Designing a nanobody against a DUF305 domain-containing protein

Target, a DUF305 domain-containing protein from Pseudomonadota (possibly one domain of it): MGGMKGMEGKPGMGGMPGMGDMQHMPMMQPTAANPFPPAEMHMHMAMMHATGADANETYVRKMIEHHRGAIAMSRLVVARSKDTRVLRLANQDIAAQTRDIVGLQAWLSQHGKTAQ

Starting nanobody: QVQLQESGGGLVQPGGSLRLSCAASGFTFYSMALGWFRQAPGKEREFVAASPAFFGTTNYADSVKGRFTISTDNAKNTVYLQMNSLNSGDTAVYYCAAAYAYKFNLRGPSDYDYWGQGTQVTVSS

Computed backbone of the complex, before any changes:
């Protein structure tokens, strides 16, 4: 009801509606300059469906999926970059967010919740 | 703790069928690409099937196409491999694998972050 206003397509089946057509949309096509769209769209779908019984649990579940998406994008740039500063930042982000996911999953476990 | 556990392997006659299962604990499959690999004695681990999480299409090794079907049950956090028309070339240890998916074709073992321990499938007369 209301939480998905402004989203295009048919929501709901664990994937974006019209998935056969989505593969060919310009925003789905990675380029050398912008390899991120598949990871961005995956993160959006994963976050949108990550919900819990209350705002605390929903926040924790969404943040796990957010961190997974951020790690995925950092890995893409690590595989492609020759810039030492970007590589250092991306590797630091991978490490920090991996640790944060452990803490977020621990919160779920400590509160009797299934893992995300 | 993230764990994958395969089951459903065993001995089967040529032409028979088996369904392998792989259940996850410590994380959910719905945001993961899922794969099946197999390793026969003396051979390298080879790709069998992959299912992307949200975008892309299920794909199979040529040697199993039309005979094997990968599927998922997100409510049970389980991925399956239905294997029909089995022959002796299908004898192997079968492994399930999972990765946070940002690629459409995850056919290499190095593309996957999590692995099960494997289940033996033996096709014999």

The site is largely helical. At the start, the binder's CDR1 loop reaches target H42, A46, H49, E65, R68 and Q116. CDR2 rests on target M41, H42, M45 and A46, while CDR3 spans a surface including target P38, H42, R68, A72 and L76.

Every structure and binding outcome here comes from computation, not from an experiment. Numbering is sequential along each chain, with no antibody scheme. All mutations are in the binder, and each mutant is built from and compared with the running best, initially the starting nanobody.

1. What follows from T to S at position 28 and M to Y at position 32, both in CDR1? Prediction: the mutant is a better predicted binder and becomes the running best. S28 keeps threonine's backbone hydrogen bond to target Q116. Y32 lies against target R68, as methionine did, but adds hydrogen bonds to R68 and, through its backbone, to target K10. A ring with a hydroxyl suits arginine, which may explain the gain, though the binder also shifts and neither mutation is tested alone.

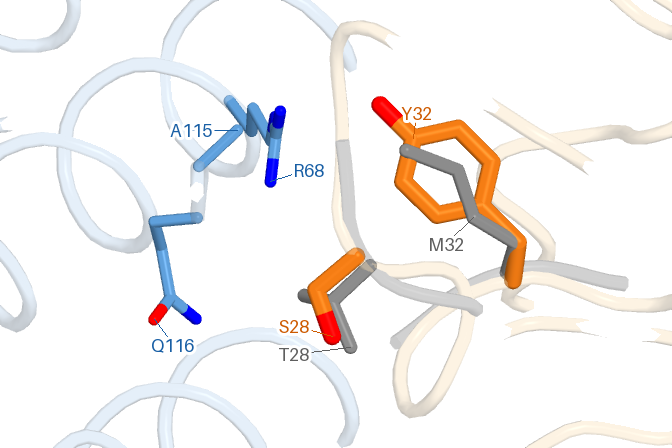
T to S at position 28 and M to Y at position 32 near target R68, A115 and Q116, with old side chains gray, new ones orange and target residues blue. Dashes in these pictures mark polar contacts in a single prediction; the description keeps to bonds found in a majority of the models.

2. What about G to S at position 56 in CDR2 and A to R at position 101 in CDR3? Prediction: predicted binding is greatly reduced, and no reliable complex emerges. Previously G56 only grazed target M7 and Q23, while the backbone of A101 hydrogen-bonded to target H42. A long, charged arginine may not fit there, but the serine could also be responsible.

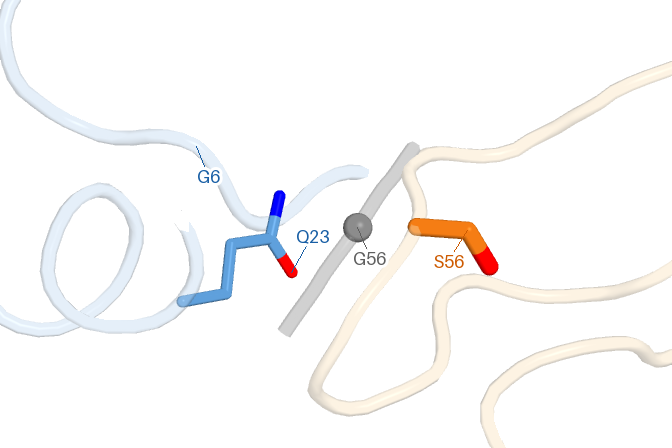
G to S at position 56, overlaid on the earlier pose, near target G6 and Q23.

3. How does CDR2 respond to F to I at position 54 and F to L at position 55? Prediction: the mutant comes out behind. I54 still touches target H42, M45 and A46. L55 meets target M41 and H42 but gives up phenylalanine's contacts with M13, M19 and M45. Binder Y30 also loses its hydrogen bonds to target A46 and Q116. Removing both rings together may leave this methionine-rich surface poorly covered.

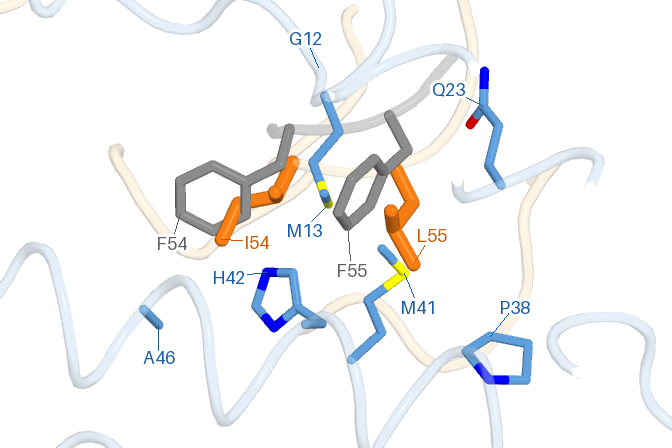
F to I at position 54 and F to L at position 55, with target M13, P38, M41, H42 and A46.

4. What comes of Y to A at position 30 in CDR1 and A to D at position 53 in CDR2? Prediction: this is a far poorer predicted binder, with no dependable placement on the target. Y30 lay against target H49 and hydrogen-bonded to Q116 and the A46 backbone, links beyond the reach of an alanine side chain. Aspartate also adds charge where A53 brushed target K10, P11 and H42. Either change could be costly.

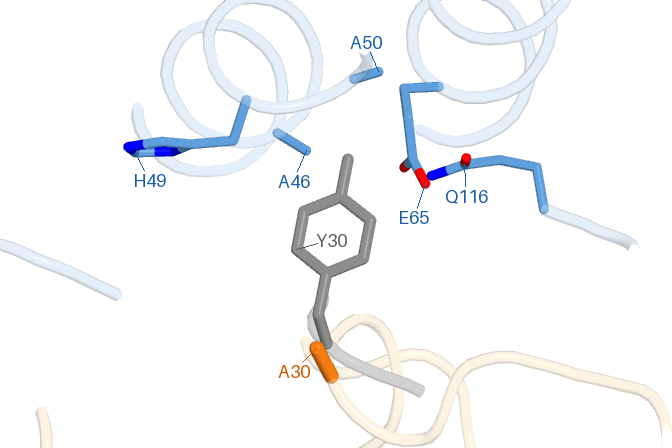
Y to A at position 30, with target A46, H49, E65 and Q116.

5. And A to E at position 53 with T to Y at position 57, both in CDR2? Prediction: the mutant falls far behind, and its position on the target is uncertain. A53 made only slight contact, and T57 made none consistently. Both mutants with an acid at position 53 fare badly, suggesting little tolerance for bulk or negative charge, although each carries a second mutation.

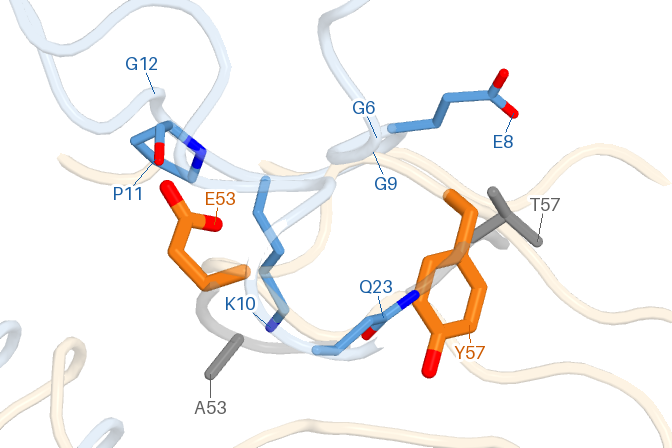
A to E at position 53 and T to Y at position 57, overlaid on the earlier pose, near target E8, K10, P11 and Q23.

6. What is the effect of T to A at position 58 in CDR2 and Y to F at position 102 in CDR3? Prediction: predicted binding drops sharply, leaving no trustworthy arrangement. T58 had no regular target partner, while Y102 touched target P38, A39, H42, A72 and L76. Phenylalanine keeps the ring and removes a hydroxyl that showed no hydrogen bond to the target, so the contacts do not explain this result.

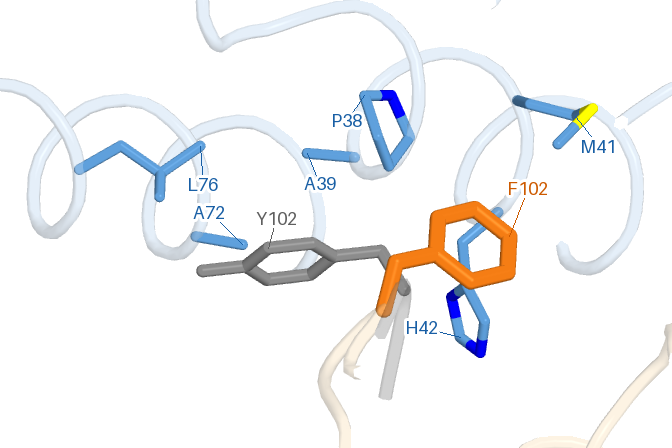
Y to F at position 102, with target P38, A39, H42, A72 and L76.

7. What happens with S to G at position 28 in CDR1 and D to K at position 113 in CDR3? Prediction: the mutant is a much poorer predicted binder. G28 retains the backbone hydrogen bond to target Q116 but loses serine's snug contact with it. D113 was at the fringe of target R75, and lysine now puts a positive charge near that positive arginine. Repulsion is a plausible cause, as is a more flexible CDR1.

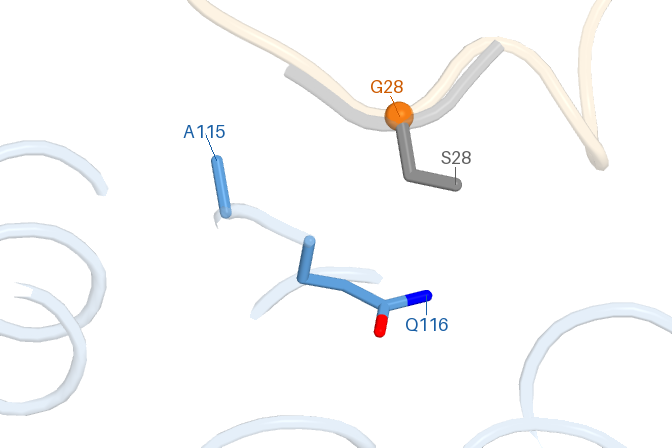
S to G at position 28, beside target A115 and Q116.

8. How does CDR3 take F to W at position 104 and L to M at position 106? Prediction: predicted binding is improved, and both mutations enter the running best. W104 keeps phenylalanine's contacts with target Q23 and P38, reaches M41 and hydrogen-bonds to the target M28 backbone. Position 106 stays clear of the target. Elsewhere, binder A101 settles against target H42, and binder D113 forms a salt bridge with target R75. Tryptophan's larger ring and NH donor make it the likelier contributor, though it is not isolated.

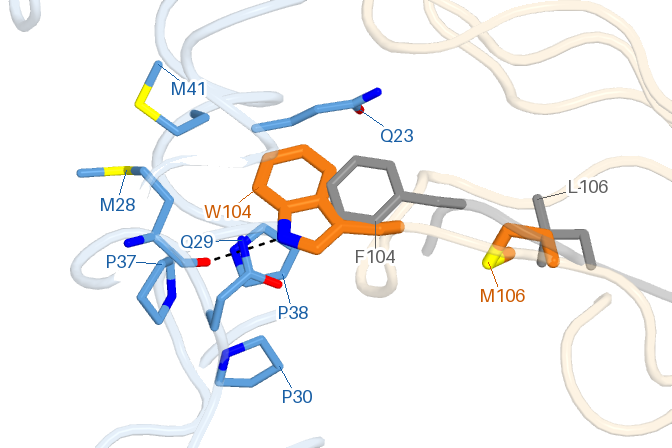
F to W at position 104 and L to M at position 106, near target Q23, M28, P38 and M41.

9. What do Y to L at position 100 and K to W at position 103 do in CDR3? Prediction: the mutant comes out far behind. Y100 hydrogen-bonded to the side chain and backbone of target E65 and touched R68 and G69; leucine keeps only the R68 contact. W103 reaches target L76, where lysine merely skimmed P38, but binder W104 loses its bond to target M28. The added hydrophobic contact apparently cannot replace the lost polar ones.

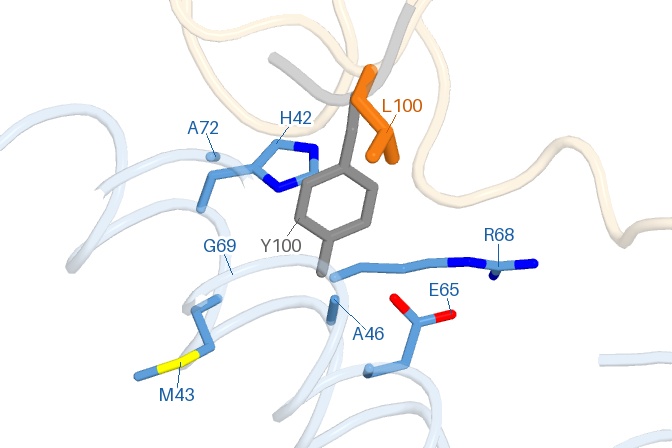
Y to L at position 100, with target H42, E65, R68 and G69.

10. What results from G to V at position 26 in CDR1 and A to E at position 101 in CDR3? Prediction: predicted binding is much reduced. V26 loses glycine's faint contact with target Q105 and A115, while E101 touches target H42 as alanine did. The binder moves, and its S28 comes away from target Q116. Valine may strain the loop, or glutamate may crowd H42.

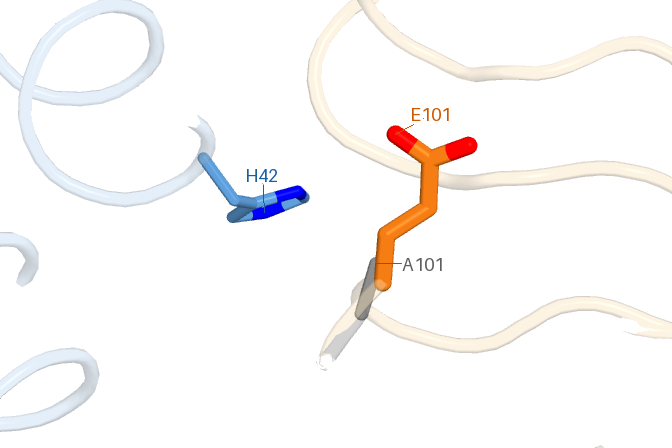
A to E at position 101, beside target H42.

11. What about F to V at position 29 in CDR1 and F to L at position 55 in CDR2? Prediction: the mutant comes out ahead and takes over as the running best. Position 29 has no lasting target contact before or after. L55 touches target P38 and H42, giving up phenylalanine's contacts with M19, Q23, M41 and M45. Binder Y30 now rests on target A46, and binder W104 on target M22. The same leucine appeared in mutant 3, which fell behind, so its effect may depend on context, such as keeping binder F54. Alternatively, V29 may help indirectly.

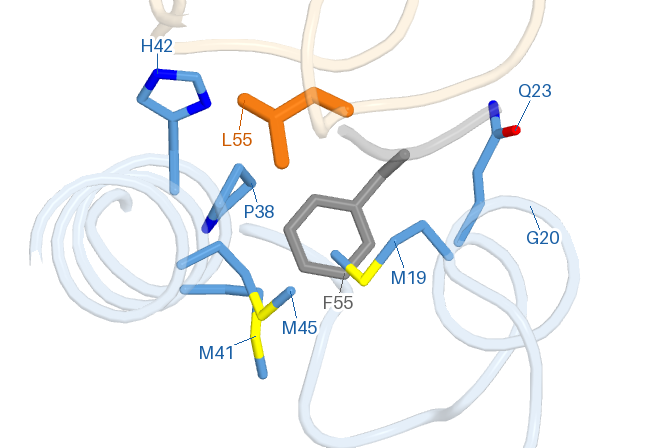
F to L at position 55, with target M19, Q23, P38, M41, H42 and M45.

12. How do A to S at position 101 and N to D at position 105 affect CDR3? Prediction: the mutant is a poorer predicted binder. S101 still meets target H42, D105 loses asparagine's light touch on target Q23, and binder Y30 no longer nestles against target A46. These small changes offer no clear explanation, though every polar replacement for A101 has come in a mutant that falls behind.

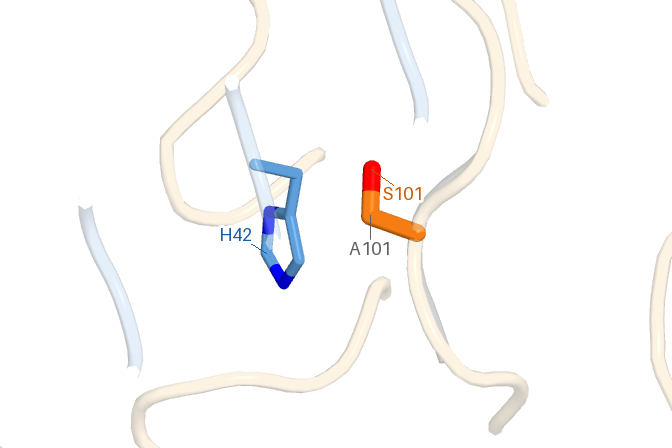
A to S at position 101, beside target H42.

13. What follows from S to L at position 28 and Y to Q at position 32 in CDR1? Prediction: predicted binding falls steeply. L28 touches target Q116 but lacks serine's backbone hydrogen bond to it. Q32 hardly reaches target R68, which tyrosine both covered and hydrogen-bonded. Loosening both attachments probably accounts for the loss.

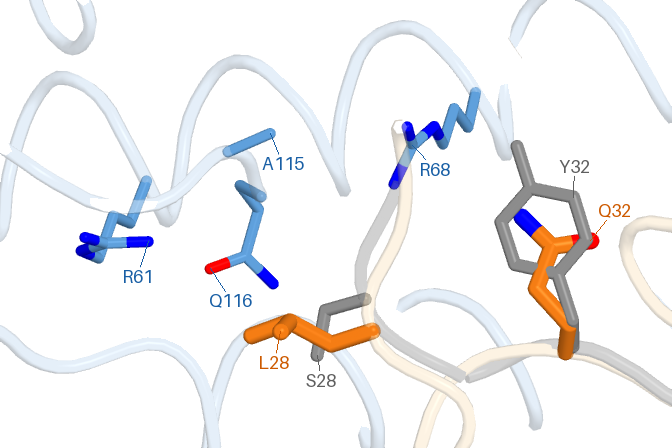
S to L at position 28 and Y to Q at position 32, with target R68, A115 and Q116.

14. And S to T at position 28 in CDR1 with W to L at position 104 in CDR3? Prediction: the mutant lands far behind. T28 preserves serine's contacts with target Q116. L104 touches only target P38, whereas tryptophan also covered M22, Q23 and M28, and the binder repositions. The smaller side chain at position 104 is the likelier cause.

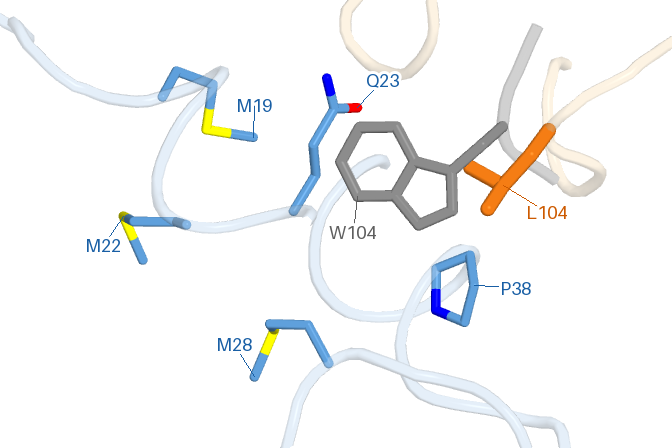
W to L at position 104, with target M22, Q23, M28 and P38.

15. What comes of F to N at position 27 in CDR1 and F to H at position 54 in CDR2? Prediction: this is a far poorer predicted binder. N27 hydrogen-bonds to target R68 and Q105, where phenylalanine made only glancing contact near R68 and Q116. However, binder S28 and Y30 lose their bonds to target Q116, and binder Y32 loses its bond to target R68. H54 keeps phenylalanine's contacts with target H42, M45 and A46 but not H49. The new bonds may come at the expense of CDR1's existing network.

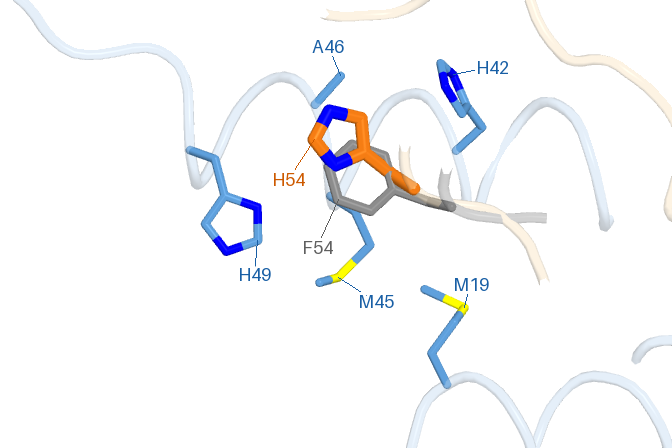
F to H at position 54, with target H42, M45, A46 and H49.

The overall best is mutant 11, a far better predicted binder than the start, with a confidently modelled interface. It carries forward S28, V29, Y32, L55, W104 and M106.

Final nanobody: QVQLQESGGGLVQPGGSLRLSCAASGFSVYSYALGWFRQAPGKEREFVAASPAFLGTTNYADSVKGRFTISTDNAKNTVYLQMNSLNSGDTAVYYCAAAYAYKWNMRGPSDYDYWGQGTQVTVSS

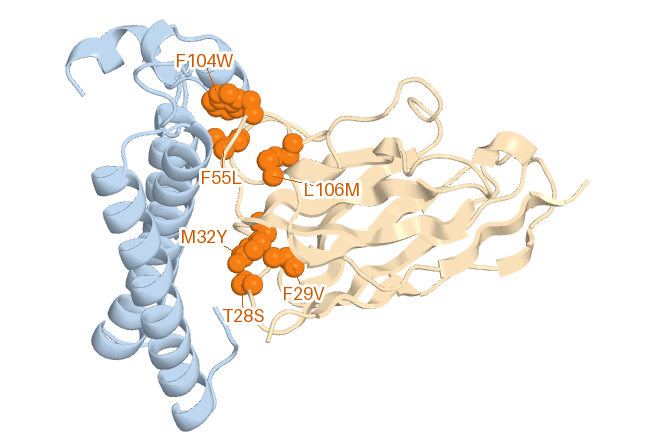
The final complex, with the target pale blue, the binder pale orange and side chains that differ from the start as orange spheres.

What does this target want from a binder? The predictions favor tyrosines where ring contact can combine with hydrogen bonding: binder Y30 at target A46, H49 and Q116, Y32 at target R68, and Y100 at target H42, E65 and R68. Binder S31 adds bonds to target H42 and E65, and a small residue at position 28 keeps the backbone bond to target Q116.

The less polar surfaces suit binder W104 over target M22, M28 and P38, F54 along target M45 and A46, and Y102 at target L76. Beside target H42, binder position 101 appears to prefer alanine, and leucine can serve at position 55. An acid at binder position 113 complements target R75.

The predictions argue against shrinking these aromatic side chains, adding acids at binder position 53, placing polar or charged residues at position 101, or pointing a positive charge at target R75. Because the mutations come in pairs, each single-position preference remains an inference.